Scientist: This site on superoxide dismutase sets a greasy helical face beside a loop rich in charged and polar residues. How does one antibody Fv suit both?

The target is: MKILCLDRPLPGATLEKYQPHLLDEVRHTWQAYKNGVVRDIYFRQDRPGVAIFLECASTDEALKALADLPLVKAGLLEFEAIPLGPFVNWELLFAPTNR

The starting design is: VH: QVQLVQSGAEVKKPGASVKVSCKGSGYIFLSYSIHWVRQAPGQRLEWIGEIRNASGETKYNQKFKGRVTLTVDISASTAYMELSSLRSEDTAVYYCARMFVGYIIVLDIWGQGTLVTVSS VL: DVVMTQSPLSLPVTPGEPASISCRSSQSLLYSYGINGLNWYLQKPGQSPQLLIYGASTRYSGVPDRFSGSGSGTDFTLKISRVEAEDVGVYYCMQTYQLPYTFGQGTKVEIK

Co-folded model of the target and the binder:
Amino acid sequence: MKILCLDRPLPGATLEKYQPHLLDEVRHTWQAYKNGVVRDIYFRQDRPGVAIFLECASTDEALKALADLPLVKAGLLEFEAIPLGPFVNWELLFAPTNR
Amino acid sequence: QVQLVQSGAEVKKPGASVKVSCKGSGYIFLSYSIHWVRQAPGQRLEWIGEIRNASGETKYNQKFKGRVTLTVDISASTAYMELSSLRSEDTAVYYCARMFVGYIIVLDIWGQGTLVTVSS
Amino acid sequence: DVVMTQSPLSLPVTPGEPASISCRSSQSLLYSYGINGLNWYLQKPGQSPQLLIYGASTRYSGVPDRFSGSGSGTDFTLKISRVEAEDVGVYYCMQTYQLPYTFGQGTKVEIK
Repeated sequence: MKILCLDRPLPGATLEKYQPHLLDEVRHTWQAYKNGVVRDIYFRQDRPGVAIFLECASTDEALKALADLPLVKAGLLEFEAIPLGPFVNWELLFAPTNR
Repeated sequence: QVQLVQSGAEVKKPGASVKVSCKGSGYIFLSYSIHWVRQAPGQRLEWIGEIRNASGETKYNQKFKGRVTLTVDISASTAYMELSSLRSEDTAVYYCARMFVGYIIVLDIWGQGTLVTVSS
Repeated sequence: DVVMTQSPLSLPVTPGEPASISCRSSQSLLYSYGINGLNWYLQKPGQSPQLLIYGASTRYSGVPDRFSGSGSGTDFTLKISRVEAEDVGVYYCMQTYQLPYTFGQGTKVEIK
């Protein structure tokens, strides 16, 4: 199942608290990418943050996988998980002509 | 100690170009972007643009479109701002400042400033 | 462009007394996750700007606790609980919500 995960900073997050974790955050993300859990990751252009596409069985499994990230462990970041499915309306292209 | 050190003052004629350097030290250069801000005498601060140090990706204030070019030399931990077709209104102190690439949008450390004087 | 309006533009103060500076934006600076793209700087005479407050209310490391920021959306306030001689200079608010980033006119704080 494809899961879209969107982050936000938690209250009390400061520059000084983020900075020590950056390299390890990238290392954890890279391992998750190599093992197929993280499929794509992007910086958002509408506001600060990331959009991560995960391949997991459920939103609970997605959040559990992201809980290992250093910034989440440090209480600086949290994620919202949005389950995605196929765009079923593509099927309308194959419907009988009595529409 | 985290520092941004800029190149020295410049005197230019109208129509010329100027290139200001900004060297970062004491921090992980690639984890930040460099922003350029200017201040004309007696005027408010004005944002010019941003360059992402890791990718070289740029964003410009449309006021300067076509006249400003931002570049970075990663190996030297140095950003550059080039401003062309100079006018007397471009006389200002030009600052570089760093922004953490992440969730908090703020310019936390600033260079000392570079005075650019445009006169005939 | 987002217009940032500061008041007062000039603020003579007596050392030991409080000071308050207002900043208003032409649109909301509040991100959906509850943080404002609004920062405060002090530019001391002959110096580059230095960060005081970010996210409207978060004090930057090393900034004395006599400085505090408040407000949300379009109206923001910087307060100095007891002004000291080293606090003189020009205070700027800056929005980092929408490109191009823009600054207020500045508030000149000076000892009277």

Colleague: All structures and outcomes here are predicted rather than measured. Numbering runs sequentially along each chain, not by an antibody scheme. Each step is compared with the reference, the best design so far.

Scientist: We begin in VH with F to R at position 100 and D to M at position 108. The phenylalanine lies against target L15, Y18, Q19 and L22, while the aspartate grazes L15 and Q19. What happens?

Colleague: The pair is inferior by the score, so the start remains the reference. No reliable pose emerges. Putting a charge among leucines is probably costly, but the two edits cannot be separated.

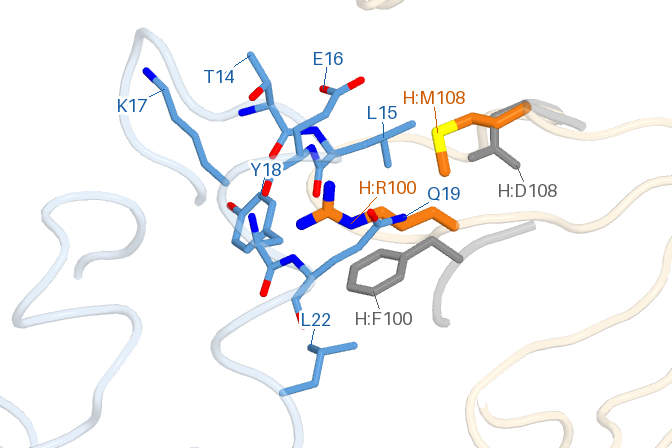
VH F to R at position 100 and D to M at position 108, overlaid on the reference pose near target L15, Q19 and L22, with old side chains gray, new ones orange and target residues blue. Each close-up shows one of several predicted models, with close polar atoms joined by dashes; the discussion ignores those that don't recur across predictions.

Scientist: What about I to W at position 105 in VH? The isoleucine touches target P48.

Colleague: That is computed to be strongly favorable and becomes the reference. The tryptophan spans target Q45, D46, R47 and P48. VH G102 also gains a backbone-to-backbone hydrogen bond with target G49, and VH Y103 reaches target L22 and F43. The broad indole likely covers the target loop and helps seat the rest of CDR-H3.

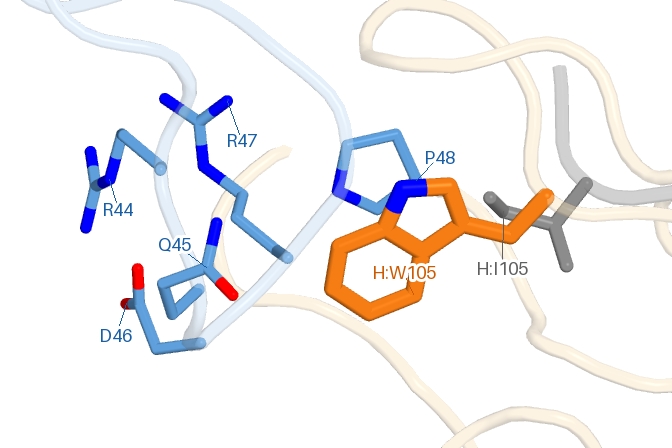
VH I to W at position 105, beside target R44 through P48.

Scientist: In VL, Y33 now rests on target R8 and R47. How does Y to F at position 33 fare?

Colleague: It is about level by the score, and the tyrosine stays. Phenylalanine meets target P9, R47 and P48, suggesting that the ring can serve without its hydroxyl.

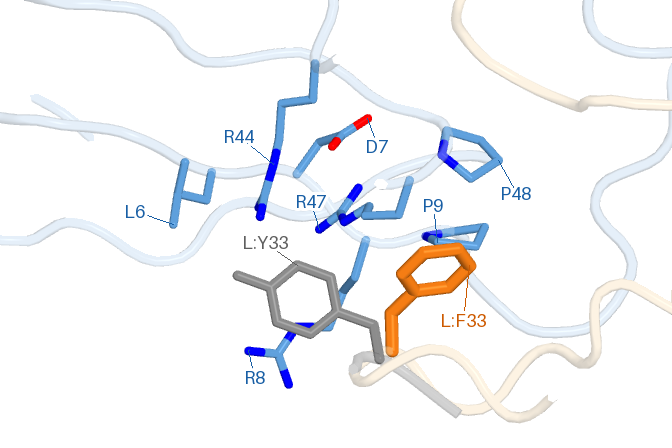
VL Y to F at position 33, near target R8, P9, R47 and P48.

Scientist: And V to F at position 101 in VH, where valine contacts target F43?

Colleague: The edit is computed to be roughly neutral and is not kept. The larger ring still finds only target F43, so its bulk seems to add little.

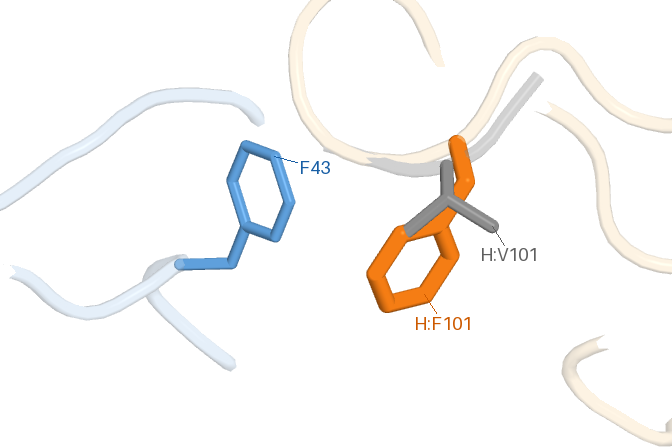
VH V to F at position 101, with target F43.

Scientist: Next is W to R at position 105 in VH, replacing the ring that lies along target Q45 through P48. What follows?

Colleague: This variant is far inferior by the score, so tryptophan remains. Its placement is too uncertain to assign contacts. Arginine lacks the broad ring, and its charge may be repelled by target R47.

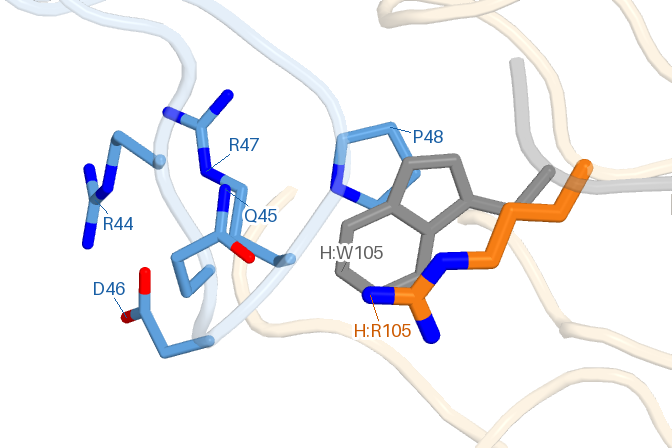
VH W to R at position 105, beside target Q45, D46, R47 and P48.

Scientist: Take two VH edits, G to V at position 102 and Y to I at position 103. The glycine hydrogen-bonds to target G49, and the tyrosine sits among target Y18, L22, F43, V50, L71 and L77. How do they do?

Colleague: Together they are computed to be unfavorable, and neither is kept. Valine touches target Y18, isoleucine meets target P9, T14, L15 and Y18, and VH I104 loses target Y18. The loop appears to shift out of the tyrosine's pocket, though either edit could be responsible.

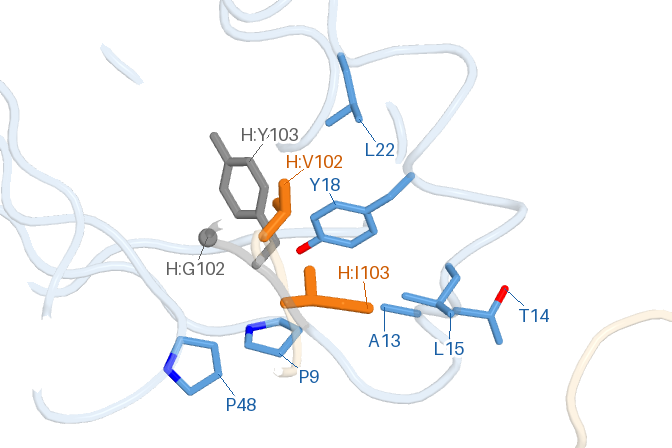
VH G to V at position 102 and Y to I at position 103, near target P9, T14, L15 and Y18.

Scientist: VL Y54, in the framework, leans on target L15 and hydrogen-bonds to its backbone. What does Y to L at position 54 do?

Colleague: By the score it is inferior, so the reference holds. Leucine makes no lasting target contact, and VH Y103 loses target L77. The shorter reach and missing hydroxyl are the likely causes.

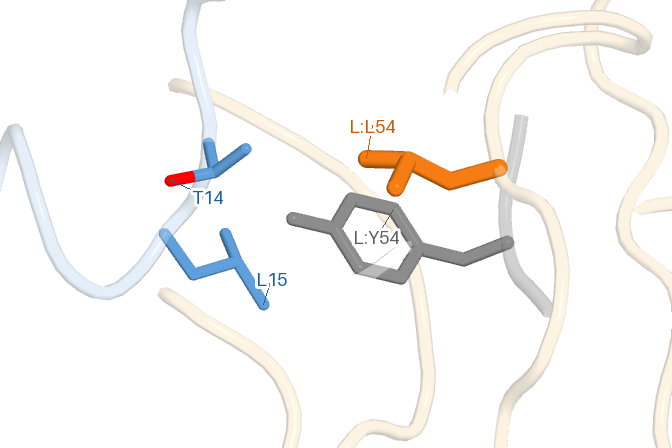
VL Y to L at position 54, with target T14 and L15.

Scientist: How about Y to G at position 31 in VL? That ring lies against target R47 and P48.

Colleague: The edit is computed to be unfavorable and is dropped. Glycine has no persistent contact, presumably leaving that side of the target loop less covered.

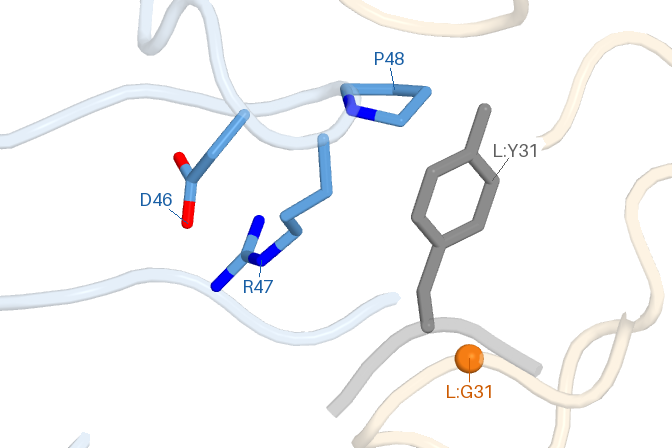
VL Y to G at position 31, near target D46, R47 and P48.

Scientist: This step combines V to A at position 106 in VH with Y to E at position 33 in VL. The valine touches target L15, and the tyrosine target R8 and R47. What is the result?

Colleague: The combination is far inferior by the score and is set aside. Glutamate forms a salt bridge with target R47, VL Y31 gains target D46, and VL I35 gains target R47. However, alanine falls out of contact and VH Y103 loses target L22. An ion pair apparently cannot repay the lost packing, though neither edit is isolated.

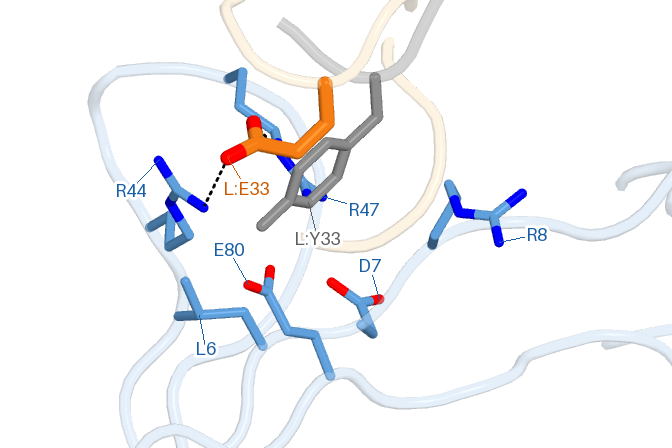
VL Y to E at position 33, near target R8, R44 and R47.

Scientist: What of F to L at position 100 in VH? The ring currently contacts target L15, Y18 and L22.

Colleague: Leucine is superior by the score, giving a new reference. It keeps target L15 and L22 but gives up Y18, so the contacts alone do not explain the gain. Perhaps a smaller hydrophobe fits more easily against the helix.

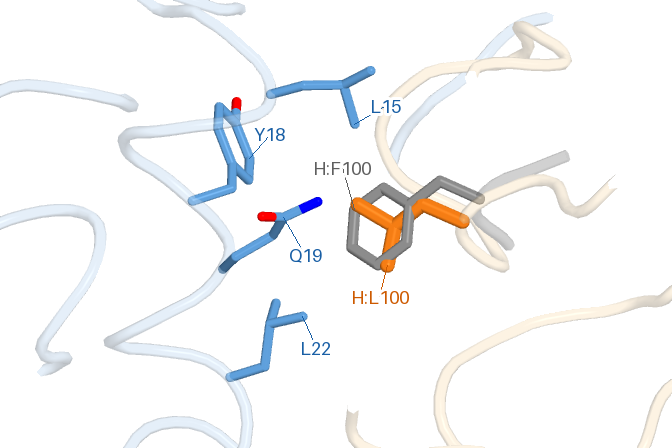
VH F to L at position 100, with target L15, Y18, Q19 and L22.

Scientist: Then comes R to N at position 98 in VH, where arginine only brushes target Q19. How does it compare?

Colleague: It is computed to be unfavorable, so arginine stays. Asparagine has no stable target contact. So small a loss explains little, and the arginine may instead support the shape of CDR-H3.

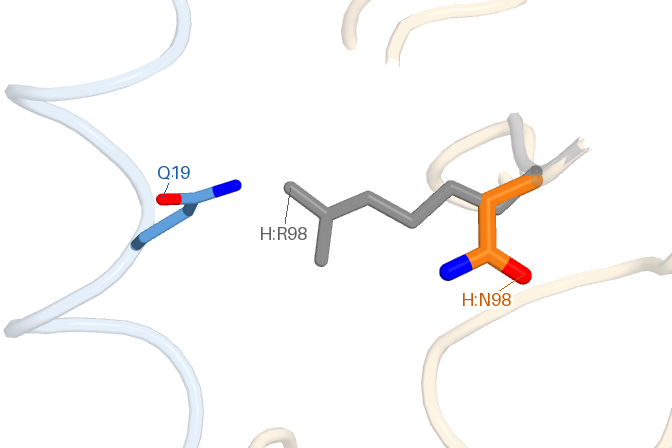
VH R to N at position 98, with target Q19.

Scientist: Consider Y to I at position 103 in VH with S to L at position 32 in VL. The tyrosine nestles among target Y18, L22, F43, V50 and L71, and the serine skims target R44 and R47. What happens?

Colleague: They are computed to be strongly unfavorable, leaving the reference unchanged. Isoleucine retains only target Y18, and leucine finds no regular partner. VL Y33 loses target P9 and P48, while VL I35 picks up P9. An underfilled pocket is a plausible cause, but the VL edit may contribute.

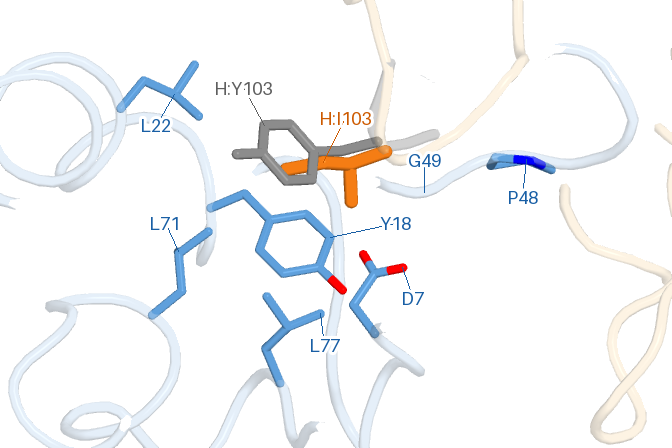
VH Y to I at position 103, near target Y18, L22, L71 and L77.

Scientist: And Y to M at position 103 in VH, with Y to L at position 33 in VL? The first tyrosine occupies that same pocket, and the second meets target R8, P9, R47 and P48.

Colleague: That pair is inferior by the score and is not carried forward. Methionine touches target Y18 and L77, leucine keeps target R8 and R47, and VH W105 loses target D46. Both replacements seem to cover less than the rings do, so either could account for the decline.

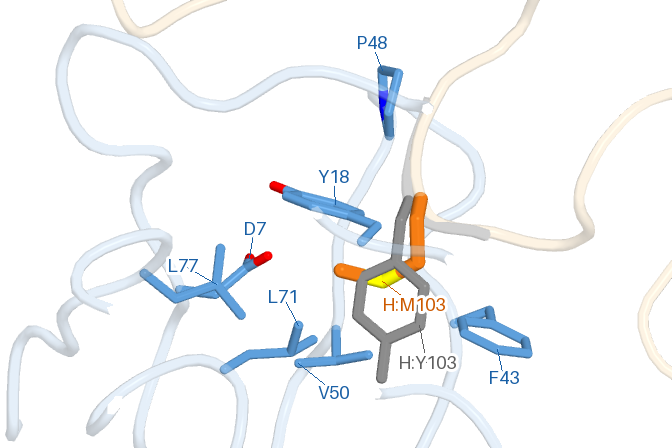
VH Y to M at position 103, near target Y18, F43, V50, L71 and L77.

Scientist: In VH, how do S to F at position 31 and R to S at position 52 fare? The serine has a glancing contact with target L22, as does the arginine with target Q45.

Colleague: The pair is computed to be favorable, and both edits enter the reference. Phenylalanine settles against target L22, L23 and V26, while the new serine stays largely clear of the target. Covering more hydrophobic helix is the likely benefit, although removing the arginine may also matter.

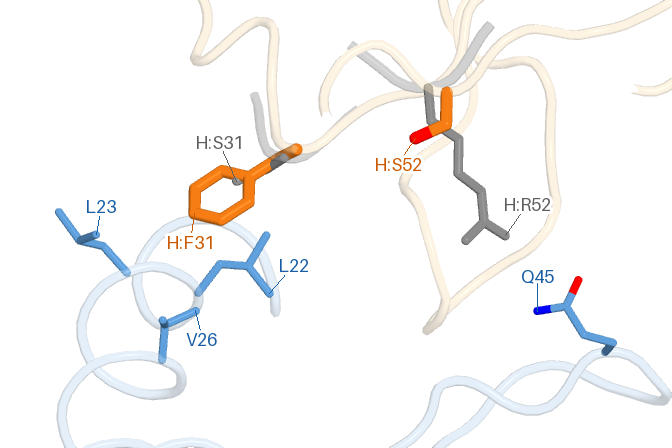
VH S to F at position 31 and R to S at position 52, with target L22, L23, V26 and Q45.

Scientist: What about G to Y at position 102 in VH with S to W at position 32 in VL? The glycine shares a backbone hydrogen bond with target G49, and the serine grazes target R47.

Colleague: By the score this is far inferior, and the reference stands. The new tyrosine contacts target F43 without the G49 bond, and tryptophan meets target R8. VH Y103 loses target F43, and VL Y33 loses target P9. Each added ring may displace its neighbor, but their shares are unknown.

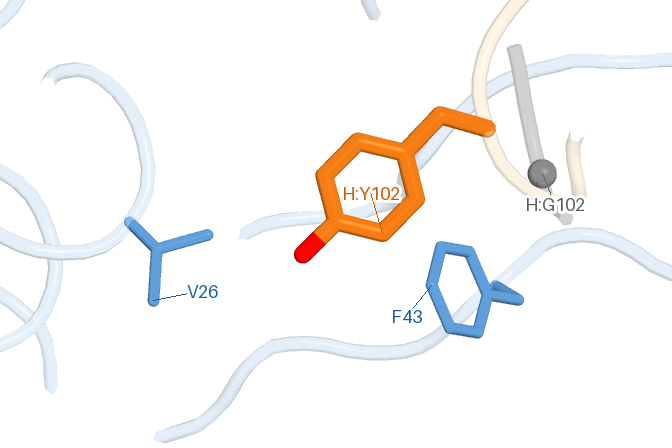
VH G to Y at position 102, with target V26 and F43.

Scientist: Which design comes out best overall?

Colleague: The one with four VH edits: S to F at position 31, R to S at position 52, F to L at position 100 and I to W at position 105. It is far superior to the start by the score, and its interface is predicted with confidence.

Its sequence is: VH: QVQLVQSGAEVKKPGASVKVSCKGSGYIFLFYSIHWVRQAPGQRLEWIGEISNASGETKYNQKFKGRVTLTVDISASTAYMELSSLRSEDTAVYYCARMLVGYIWVLDIWGQGTLVTVSS VL: DVVMTQSPLSLPVTPGEPASISCRSSQSLLYSYGINGLNWYLQKPGQSPQLLIYGASTRYSGVPDRFSGSGSGTDFTLKISRVEAEDVGVYYCMQTYQLPYTFGQGTKVEIK

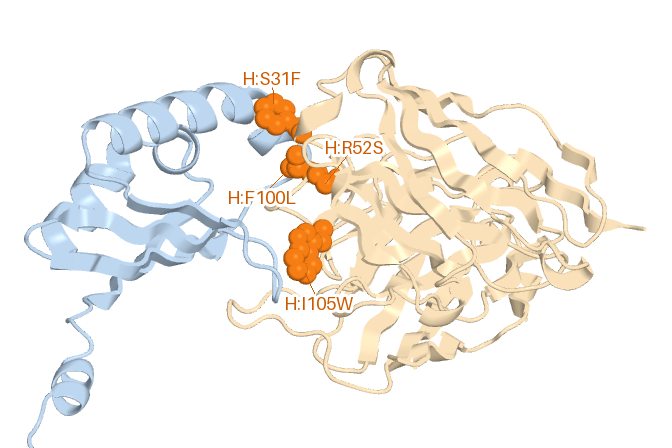
The whole final complex, with the target pale blue, the binder pale orange and side chains that differ from the start as orange spheres.

Scientist: So what does this target want from a binder?

Colleague: The predictions favor aromatic cover for the target loop around R47 and P48, from VH W105 above all and from VL Y31. At VL position 33, tyrosine and phenylalanine serve about equally. Along the target helix they favor leucine at VH position 100 and the hydrogen-bonding VL Y54. They also prefer arginine to asparagine at VH position 98.

On the evidence of paired edits only, they favor VH Y103 in the pocket around target Y18 and F43, glycine at VH position 102 beside target G49, and the hydrophobic VH F31 and V106 against the target's helical leucines. They disfavor arginine at VH position 105 and stripping the rings from VL positions 31 and 54. Less certainly, they argue against a charge at VH position 100 or VL position 33, and against bulk at VH position 102 or VL position 32.